# Side-chain changes in a nanobody against a plant prolyl isomerase

An arginine, the catalytic residue of the cyclophilin family, marks the site on this target, a peptidyl-prolyl cis-trans isomerase from a flowering plant. Nearby are hydrophobic side chains, set on strands and a short helix, and several largely polar loops. The binder is a nanobody (VHH) of 116 residues.

Target sequence: MWASAEGGAPEVTLETSMGSFTVELYYKHAPRTCRNFIELSRRGYYDNVKFHRIIKDFIVQGGDPTGTGRGGESIYGAKFEDEIKRELKHTGAGILSMANAGPNTNGSQFFITLAPCPSLDGKHTIFGRVCRGMEIIKRLGSVQTDNNDRPIHDVKILRTSVKD

Starting binder: QLQLVESGGGLVQAGGSMRLSCAASGSISDYVMGWHRQAPGKQRELVAAIYETSTDYDDSVKGRFTISRDNTKNTVYLQMNSLKVEDTAVYYCARYESWLKPPDYWGQGTQVTVSS

Here is the predicted structure of the unmutated complex.
């Protein structure tokens, strides 16, 4: 059971140009990562940020305010460590996980899986899952992309809201 | 065509130390580099990775193994201390073009044997 303000798992709703979806966060498994995502969401850091990389049957990636794939900062003023737990694996669609450039290089970028992604296990912090609006994730995953997996027509987060 | 050549393996007694080297035929500075190992009868597993100065380690080797790199020599190192019989494996150097994907280049491997 989630009680939004009273002790249930934190939730963040992302209103996108293609509809809204909600993720629930695994605060016990990834407390620093969840704190980062919640605080960035509260600050509007993700407002008008593109999903800059969408790979069919694999992932929908965003969270970089520059839109280039090389940007995005954490609330900690630097890249921060992975929070990888053996019991959490990319076993299906709808898993919320951190993008990075290598070990312990988390900033603000994240992805949501469209399918099982076992090759990502042990390399990316899993910190939540889509709990409502999976059809929106599927819609995002179906957009036309160029040869670099960038959507032909921008799809973006319009705003976020936190329910903790 | 990037080539990776490991060296430094051999026989060592438990509790000992050993340093592995991985020489690359080209620049590695922009890539994640990793050391993997494959013990007898087991699957190949990542034991250490480095990107720029950021590192990570499998739990079984934390505090005992150190990955480092010298980009001017295009070389990655694995310093292995307090070696255990369980560390016996073929050790492979690997390069990741993208951390989201499996390694795109592998070395031929170097055997490490830890005797009790």
């Amino acid at each position: 059971m989630w009680a939004s303000a009273e002790g249930g798992a934190p939730e963040v709703t992302l209103e996108t140009s293609m509809g809204s979806f909600t993720v629930e966060l695994y605060y016990k498994h990834a407390p620093r990562t969840c704190r980062n995502f919640i605080e960035l969401s509260r600050r509007g850091y993700y407002d008008n940020v593109k999903f800059h990389r969408i790979i069919k049957d694999f992932i929908v990636q965003g969270g970089d305010p520059t839109g280039t794939g090389r940007g995005g900062e954490s609330i900690y003023g630097a890249k921060f460590e992975d929070e990888i737990k053996r019991e959490l694996k990319h076993t299906g669609a709808g898993i919320l996980s951190m993008a990075n450039a290598g070990p312990n290089t988390n900033g603000s970028q994240f992805f949501i899986t469209l399918a099982p992604c076992p090759s990502l296990d042990g390399k990316h912090t899993i910190f939540g899952r889509v709990c409502r609006g999976m059809e929106i994730i599927k819609r995002l995953g179906s957009v036309q992309t160029d040869n670099n997996d960038r959507p032909i027509h921008d799809v973006k987060i319009l705003r976020t809201s936190v329910k903790d | 065509q990037l080539q990776l050549v490991e060296s430094g393996g051999g026989l060592v007694q438990a509790g000992g130390s050993m340093r592995l080297s991985c020489a690359a035929s080209g620049s590695i500075s922009d890539y994640v580099m990793g050391w993997h190992r494959q013990a007898p009868g087991k699957q190949r597993e990542l034991v250490a990775a480095i990107y720029e100065t950021s590192t990570d380690y499998d739990d079984s080797v934390k505090g005992r193994f150190t990955i480092s790199r010298d980009n001017t020599k295009n070389t990655v190192y694995l310093q292995m201390n307090s070696l255990k019989v369980e560390d016996t494996a073929v050790y492979y150097c690997a390069r990741y073009e993208s951390w989201l994907k499996p390694p795109d280049y592998w070395g031929q491997g170097t055997q490490v044997t830890v005797s009790s």

Nothing here is measured in a laboratory: both the structures and the effects of the changes are computed. Numbering runs sequentially along each chain and follows no antibody scheme. Residues belong to the binder unless assigned to the target. Each variant is made from, and compared with, the reference, meaning the best design so far.

## Leu100→Tyr

Does Leu100→Tyr, in CDR3, reduce how well the binder holds onto the target?

Result: Yes, the predicted hold is greatly reduced. Leucine rests against target Leu120 and His124, whereas the tyrosine variant cannot be placed reliably. The long phenolic side chain may not fit there. Leucine stays.

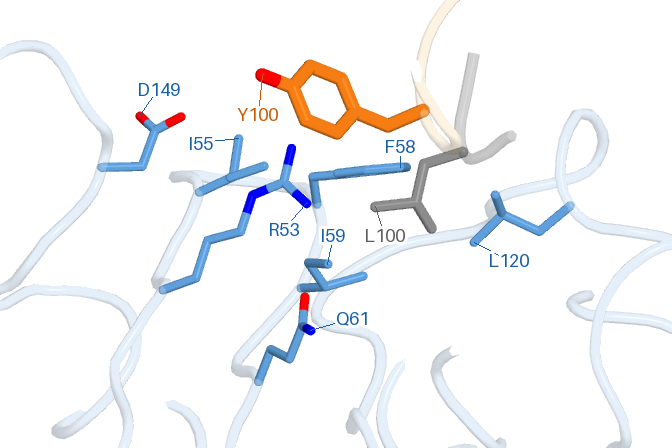
Leu100→Tyr laid onto the reference pose, with the old side chain gray, the new one orange, and target residues including Arg53, Phe58 and Leu120 blue. Only one of the repeated predictions is pictured each time, with dashes for its possible hydrogen bonds; the description keeps to bonds found in a majority of the models.

## Leu100→Thr

If Leu100→Thr is introduced, does binding go down?

Result: Yes, predicted binding drops sharply. No dependable arrangement of the complex emerges. Threonine is shorter and more polar than leucine, so it probably covers target Leu120 and His124 less well. The reference is unchanged.

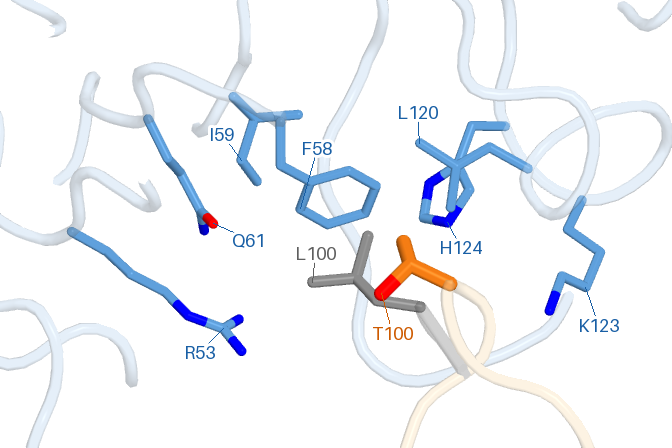
Leu100→Thr overlaid on the reference pose, near target Leu120, Lys123 and His124.

## Leu100→Phe

Does Leu100→Phe strengthen binding to the target?

Result: No, binding is predicted to get much weaker, and leucine stays. Phenylalanine is hydrophobic too, yet the binder's position becomes uncertain. This suggests that the contact with target Leu120 and His124 depends on shape as well as hydrophobicity.

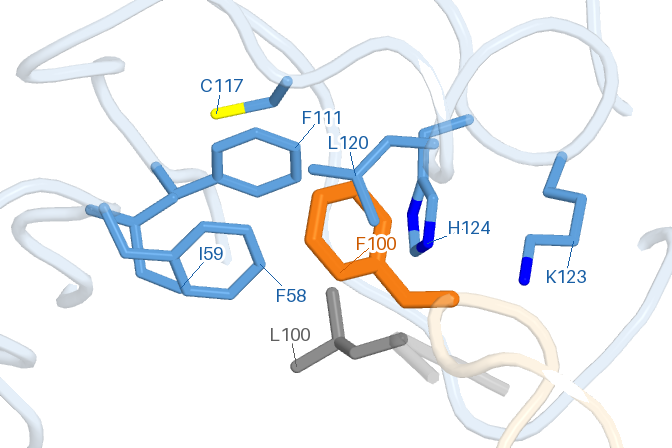
Leu100→Phe overlaid on the reference pose, among target Phe58, Phe111, Leu120 and His124.

## Val32→Thr

Would you expect Val32→Thr, in CDR1, to destabilise the complex?

Result: No, the complex is predicted to be stabilised. Valine leans on target Pro103, while threonine hydrogen-bonds to the backbone of target Ala101. The side chains are similar in shape, so the hydroxyl is the likely source of the gain.

Elsewhere, Tyr51 reaches target Thr105, Ser98 hydrogen-bonds to target Arg53, and Leu100 meets target Phe111. Thr32 is carried forward.

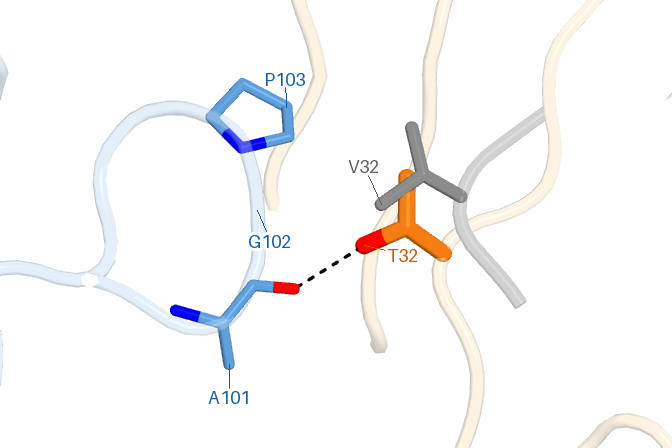
Val32→Thr beside target Ala101, Gly102 and Pro103.

## Tyr51→Leu

Does Tyr51→Leu, in CDR2, loosen the binder's hold?

Result: Yes, the modelled hold is far looser. Tyrosine lies against target Ala101 and Thr105, and with leucine no trustworthy placement is found. Leucine may lack the reach and flat surface to cover this loop. Tyrosine is kept.

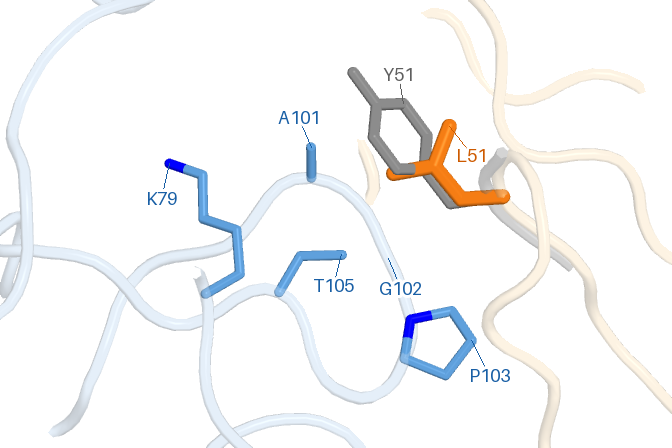
Tyr51→Leu with target Lys79, Ala101, Pro103 and Thr105.

## Trp99→Tyr

If CDR3 takes Trp99→Tyr, does binding go down?

Result: No, predicted binding goes up. Tryptophan touches target Gly102, Pro103 and Lys123 and forms hydrogen bonds with that lysine. Tyrosine keeps the packing and gives up those bonds, but adds contact with target Asn100, including a backbone-to-backbone hydrogen bond. The smaller ring plausibly lets the main chains draw closer.

Thr32 now meets target Gly102, Leu100 reaches target Ala99, and Tyr51 trades its contact with target Ala101 for a hydrogen bond to target Lys79. Hydrogen bonds from the Thr55 backbone to target Asn104 and from Ser98 to target Arg53 are lost. Tyr99 joins the reference.

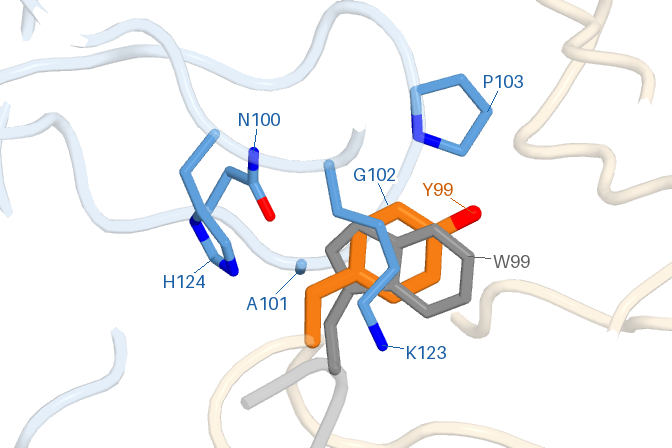
Trp99→Tyr with target Asn100, Gly102, Pro103 and Lys123.

## Leu100→Met

Does Leu100→Met make binding stronger?

Result: No, computed binding gets weaker. Leucine now nestles among target Ile59, Ala99, Phe111, Leu120 and His124, with its backbone hydrogen-bonded to target Arg53. Methionine loses that bond and the contact with target Leu120.

Nearby contacts also rearrange, and Tyr99 loses its backbone bond to target Asn100. A flexible, unbranched chain may seat CDR3 less precisely. Leucine remains.

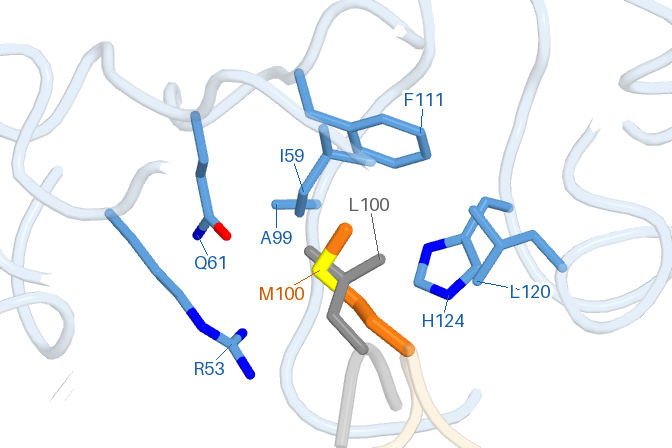
Leu100→Met among target Arg53, Ile59, Phe111 and Leu120.

## Thr32→Phe

Would you expect Thr32→Phe to make the complex less stable?

Result: Yes, a large loss of stability is predicted. Threonine bonds to the backbone of target Ala101 and touches target Gly102, while the variant has no clear binding position. Phenylalanine cannot supply that bond and probably crowds the loop. Threonine stays.

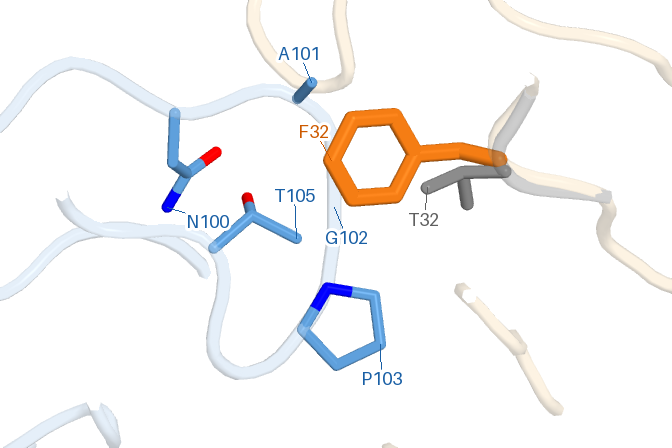
Thr32→Phe overlaid on the reference pose, beside target Ala101, Gly102 and Pro103.

## Asp56→Leu

Does Asp56→Leu, in CDR2, reduce the binder's hold?

Result: Yes, the predicted hold is much reduced, so aspartate stays. Both side chains touch target Pro103. The backbone bond between Tyr99 and target Asn100 disappears, which may signal a shift in the interface, but the local contacts do not explain so large a loss.

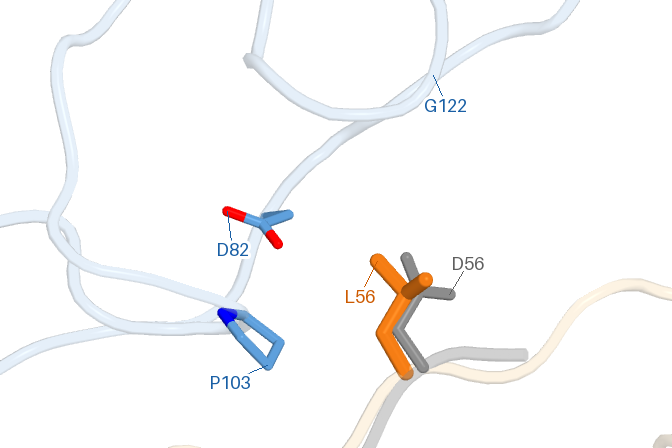
Asp56→Leu with target Asp82, Pro103 and Gly122.

## Thr32→Val

With Tyr99 in place, does Thr32→Val lower binding?

Result: Yes, modelled binding drops steeply. Valine cannot make threonine's hydrogen bond and only grazes target Ala101, Gly102 and Pro103. Tyr51 loses its bond to target Lys79, and the Tyr99 backbone switches from target Asn100 to target Lys123. The hydroxyl therefore seems to help position all three CDRs. Threonine is retained.

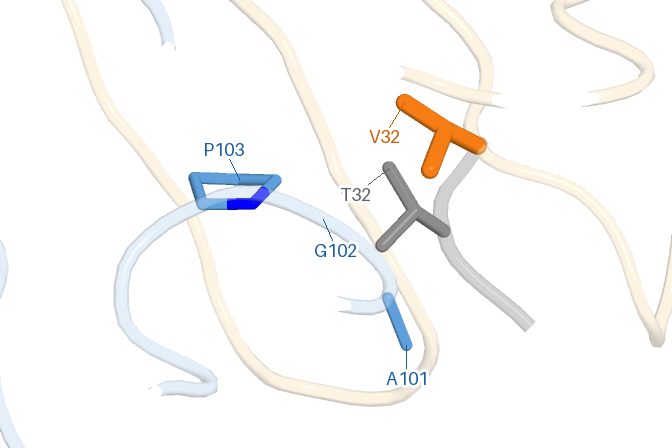
Thr32→Val beside target Ala101, Gly102 and Pro103.

## Leu100→Tyr with Thr32 and Tyr99

Does Leu100→Tyr strengthen binding in this setting?

Result: No, predicted binding is again far weaker. Leucine's hydrophobic contacts and backbone bond to target Arg53 give way to a complex that cannot be modelled reliably. The pocket apparently still has no room for the ring, and leucine stays.

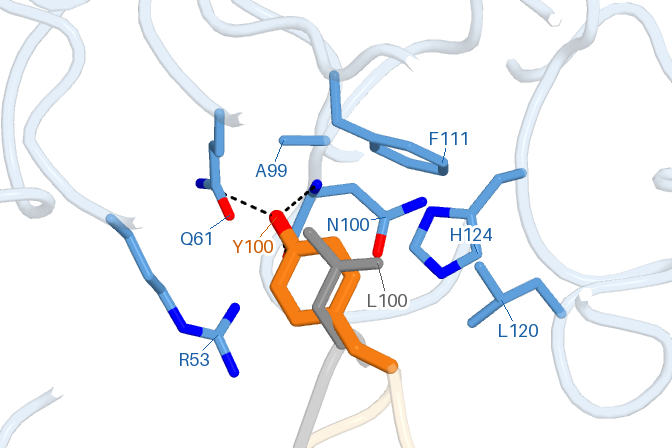
Leu100→Tyr among target Arg53, Ala99, Phe111 and His124.

## Ser54→Asp

Would you expect Ser54→Asp, in CDR2, to destabilise the complex?

Result: No, the modelled complex is more stable. Serine sits against target Pro103 and Asn104. Aspartate preserves those contacts and adds a hydrogen bond to the asparagine. A carboxylate is a good acceptor, and at this side-chain length it may be well placed. Asp54 is carried forward.

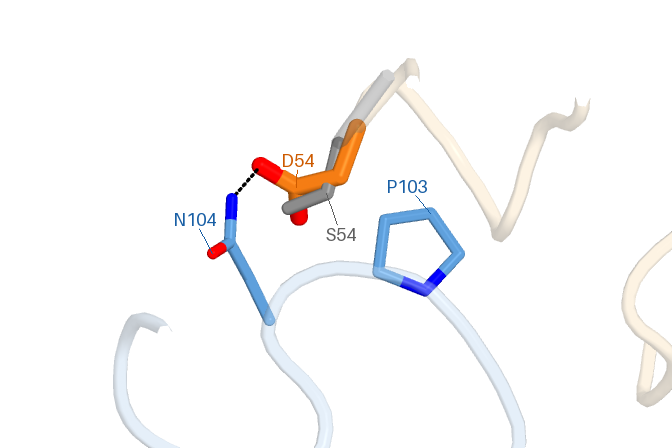
Ser54→Asp beside target Pro103 and Asn104.

## Ser29→Arg

Does Ser29→Arg, in CDR1, weaken the binder's hold?

Result: No, the predicted hold is essentially unaffected. Neither residue makes lasting contact with the target. A salt bridge between Glu97 and target Arg70 is lost at little apparent cost. The reference keeps serine.

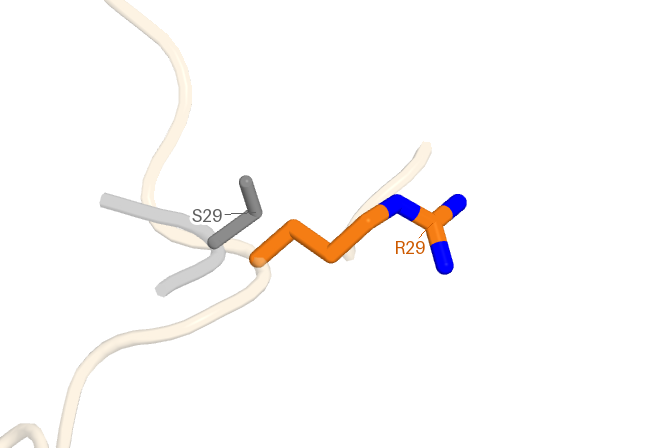
Ser29→Arg, with no target residue close enough to be drawn.

## Tyr96→Ile

If Tyr96→Ile is introduced in CDR3, does binding go down?

Result: No, computed binding goes up. Tyrosine has no consistent target contact, and isoleucine merely brushes target Ala101. Asp56 also ends up near the like-charged target Asp82, so the contacts do not explain the gain. An effect on the shape of CDR3 is possible. Ile96 enters the reference.

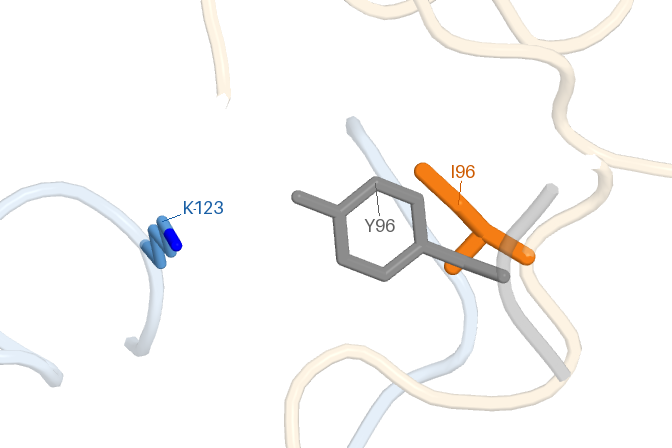
Tyr96→Ile with target Lys123.

## Leu100→Thr with Thr32, Asp54, Ile96 and Tyr99

Does Leu100→Thr strengthen binding of the present reference?

Result: No, binding is predicted to get weaker. Threonine keeps the backbone bond to target Arg53, adds a side-chain bond to it, and touches target Phe58, Ile59 and Leu120. However, it no longer reaches target Ala99, Phe111 or His124, and Tyr99 parts from target Asn100. The added polar bond apparently cannot make up for a poorly filled pocket. Leucine stays.

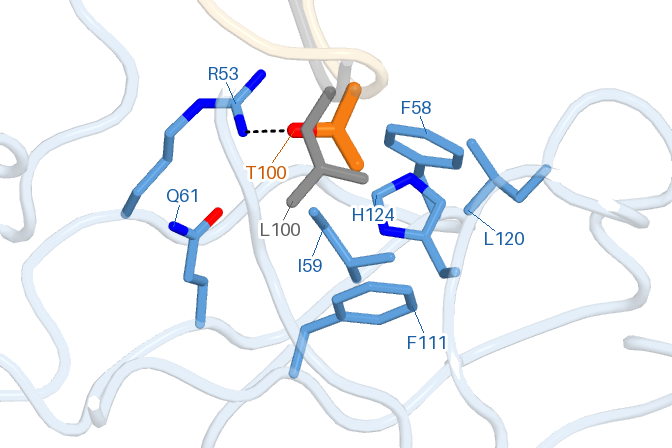
Leu100→Thr among target Arg53, Phe58, Ile59 and Leu120.

## Asp56→Trp

Would you expect Asp56→Trp to destabilise the complex?

Result: No, predicted stability stays about the same. Tryptophan maintains contact with target Pro103 and removes the negative charge near target Asp82. It also reaches target Lys123 and hydrogen-bonds to the backbone of target Gly122.

Meanwhile, Tyr99 gains contact with target His124 but loses its packing against target Asn100 and Pro103. Gains and losses may cancel, whereas leucine at position 56 brings no new contacts in compensation. Aspartate is kept.

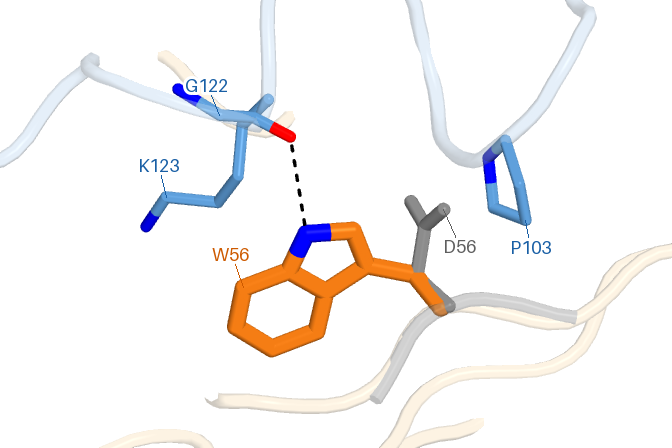
Asp56→Trp with target Pro103, Gly122 and Lys123.

## Asp54→Glu

Does Asp54→Glu reduce how well the binder holds on?

Result: Yes, the predicted hold is reduced. Both acids touch target Pro103 and Asn104 and hydrogen-bond to the latter, and in the variant Asp56 is no longer close to target Asp82. These contacts leave the loss unexplained, although the longer side chain may be costlier to hold in place. Aspartate stays.

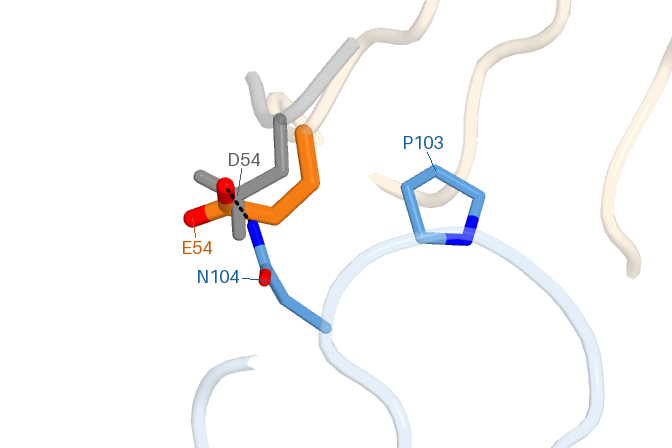
Asp54→Glu beside target Pro103 and Asn104.

## What this target wants from a binder

The best design of the series carries Val32→Thr/Ser54→Asp/Tyr96→Ile/Trp99→Tyr. It is predicted to bind far better than the start, and its interface is modelled with confidence.

Final binder: QLQLVESGGGLVQAGGSMRLSCAASGSISDYTMGWHRQAPGKQRELVAAIYETDTDYDDSVKGRFTISRDNTKNTVYLQMNSLKVEDTAVYYCARIESYLKPPDYWGQGTQVTVSS

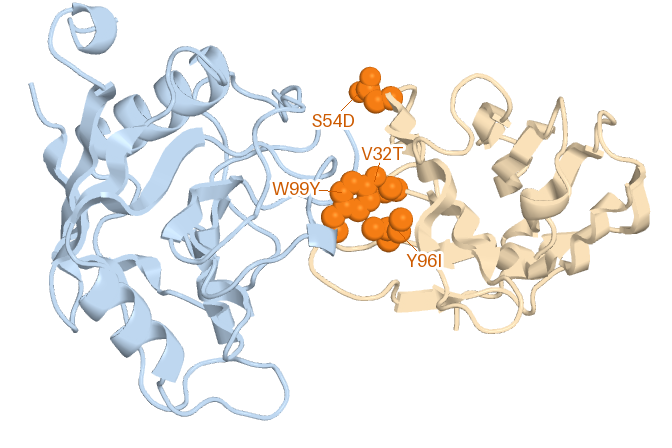
The whole final complex, with the target pale blue, the binder pale orange, and side chains that differ from the start as orange spheres.

The predictions favor leucine at binder position 100, filling the pocket of target Ile59, Ala99, Phe111, Leu120 and His124 while its backbone bonds to target Arg53. Tyrosine, phenylalanine, methionine and threonine all fare worse.

Along the target loop from Asn100 to Thr105, they favor polar groups on side chains of well-matched size. Thr32 offers a compact hydroxyl to the target backbone, Tyr99 pairs its main chain with target Asn100, and Asp54 bonds to target Asn104. Tyr51 covers the loop and reaches target Lys79.

Isoleucine is favored over tyrosine at position 96 despite scant contact, while arginine at 29 and tryptophan at 56 are tolerated without benefit. The predictions argue against valine or phenylalanine at 32, leucine at 51 or 56, and glutamate at 54.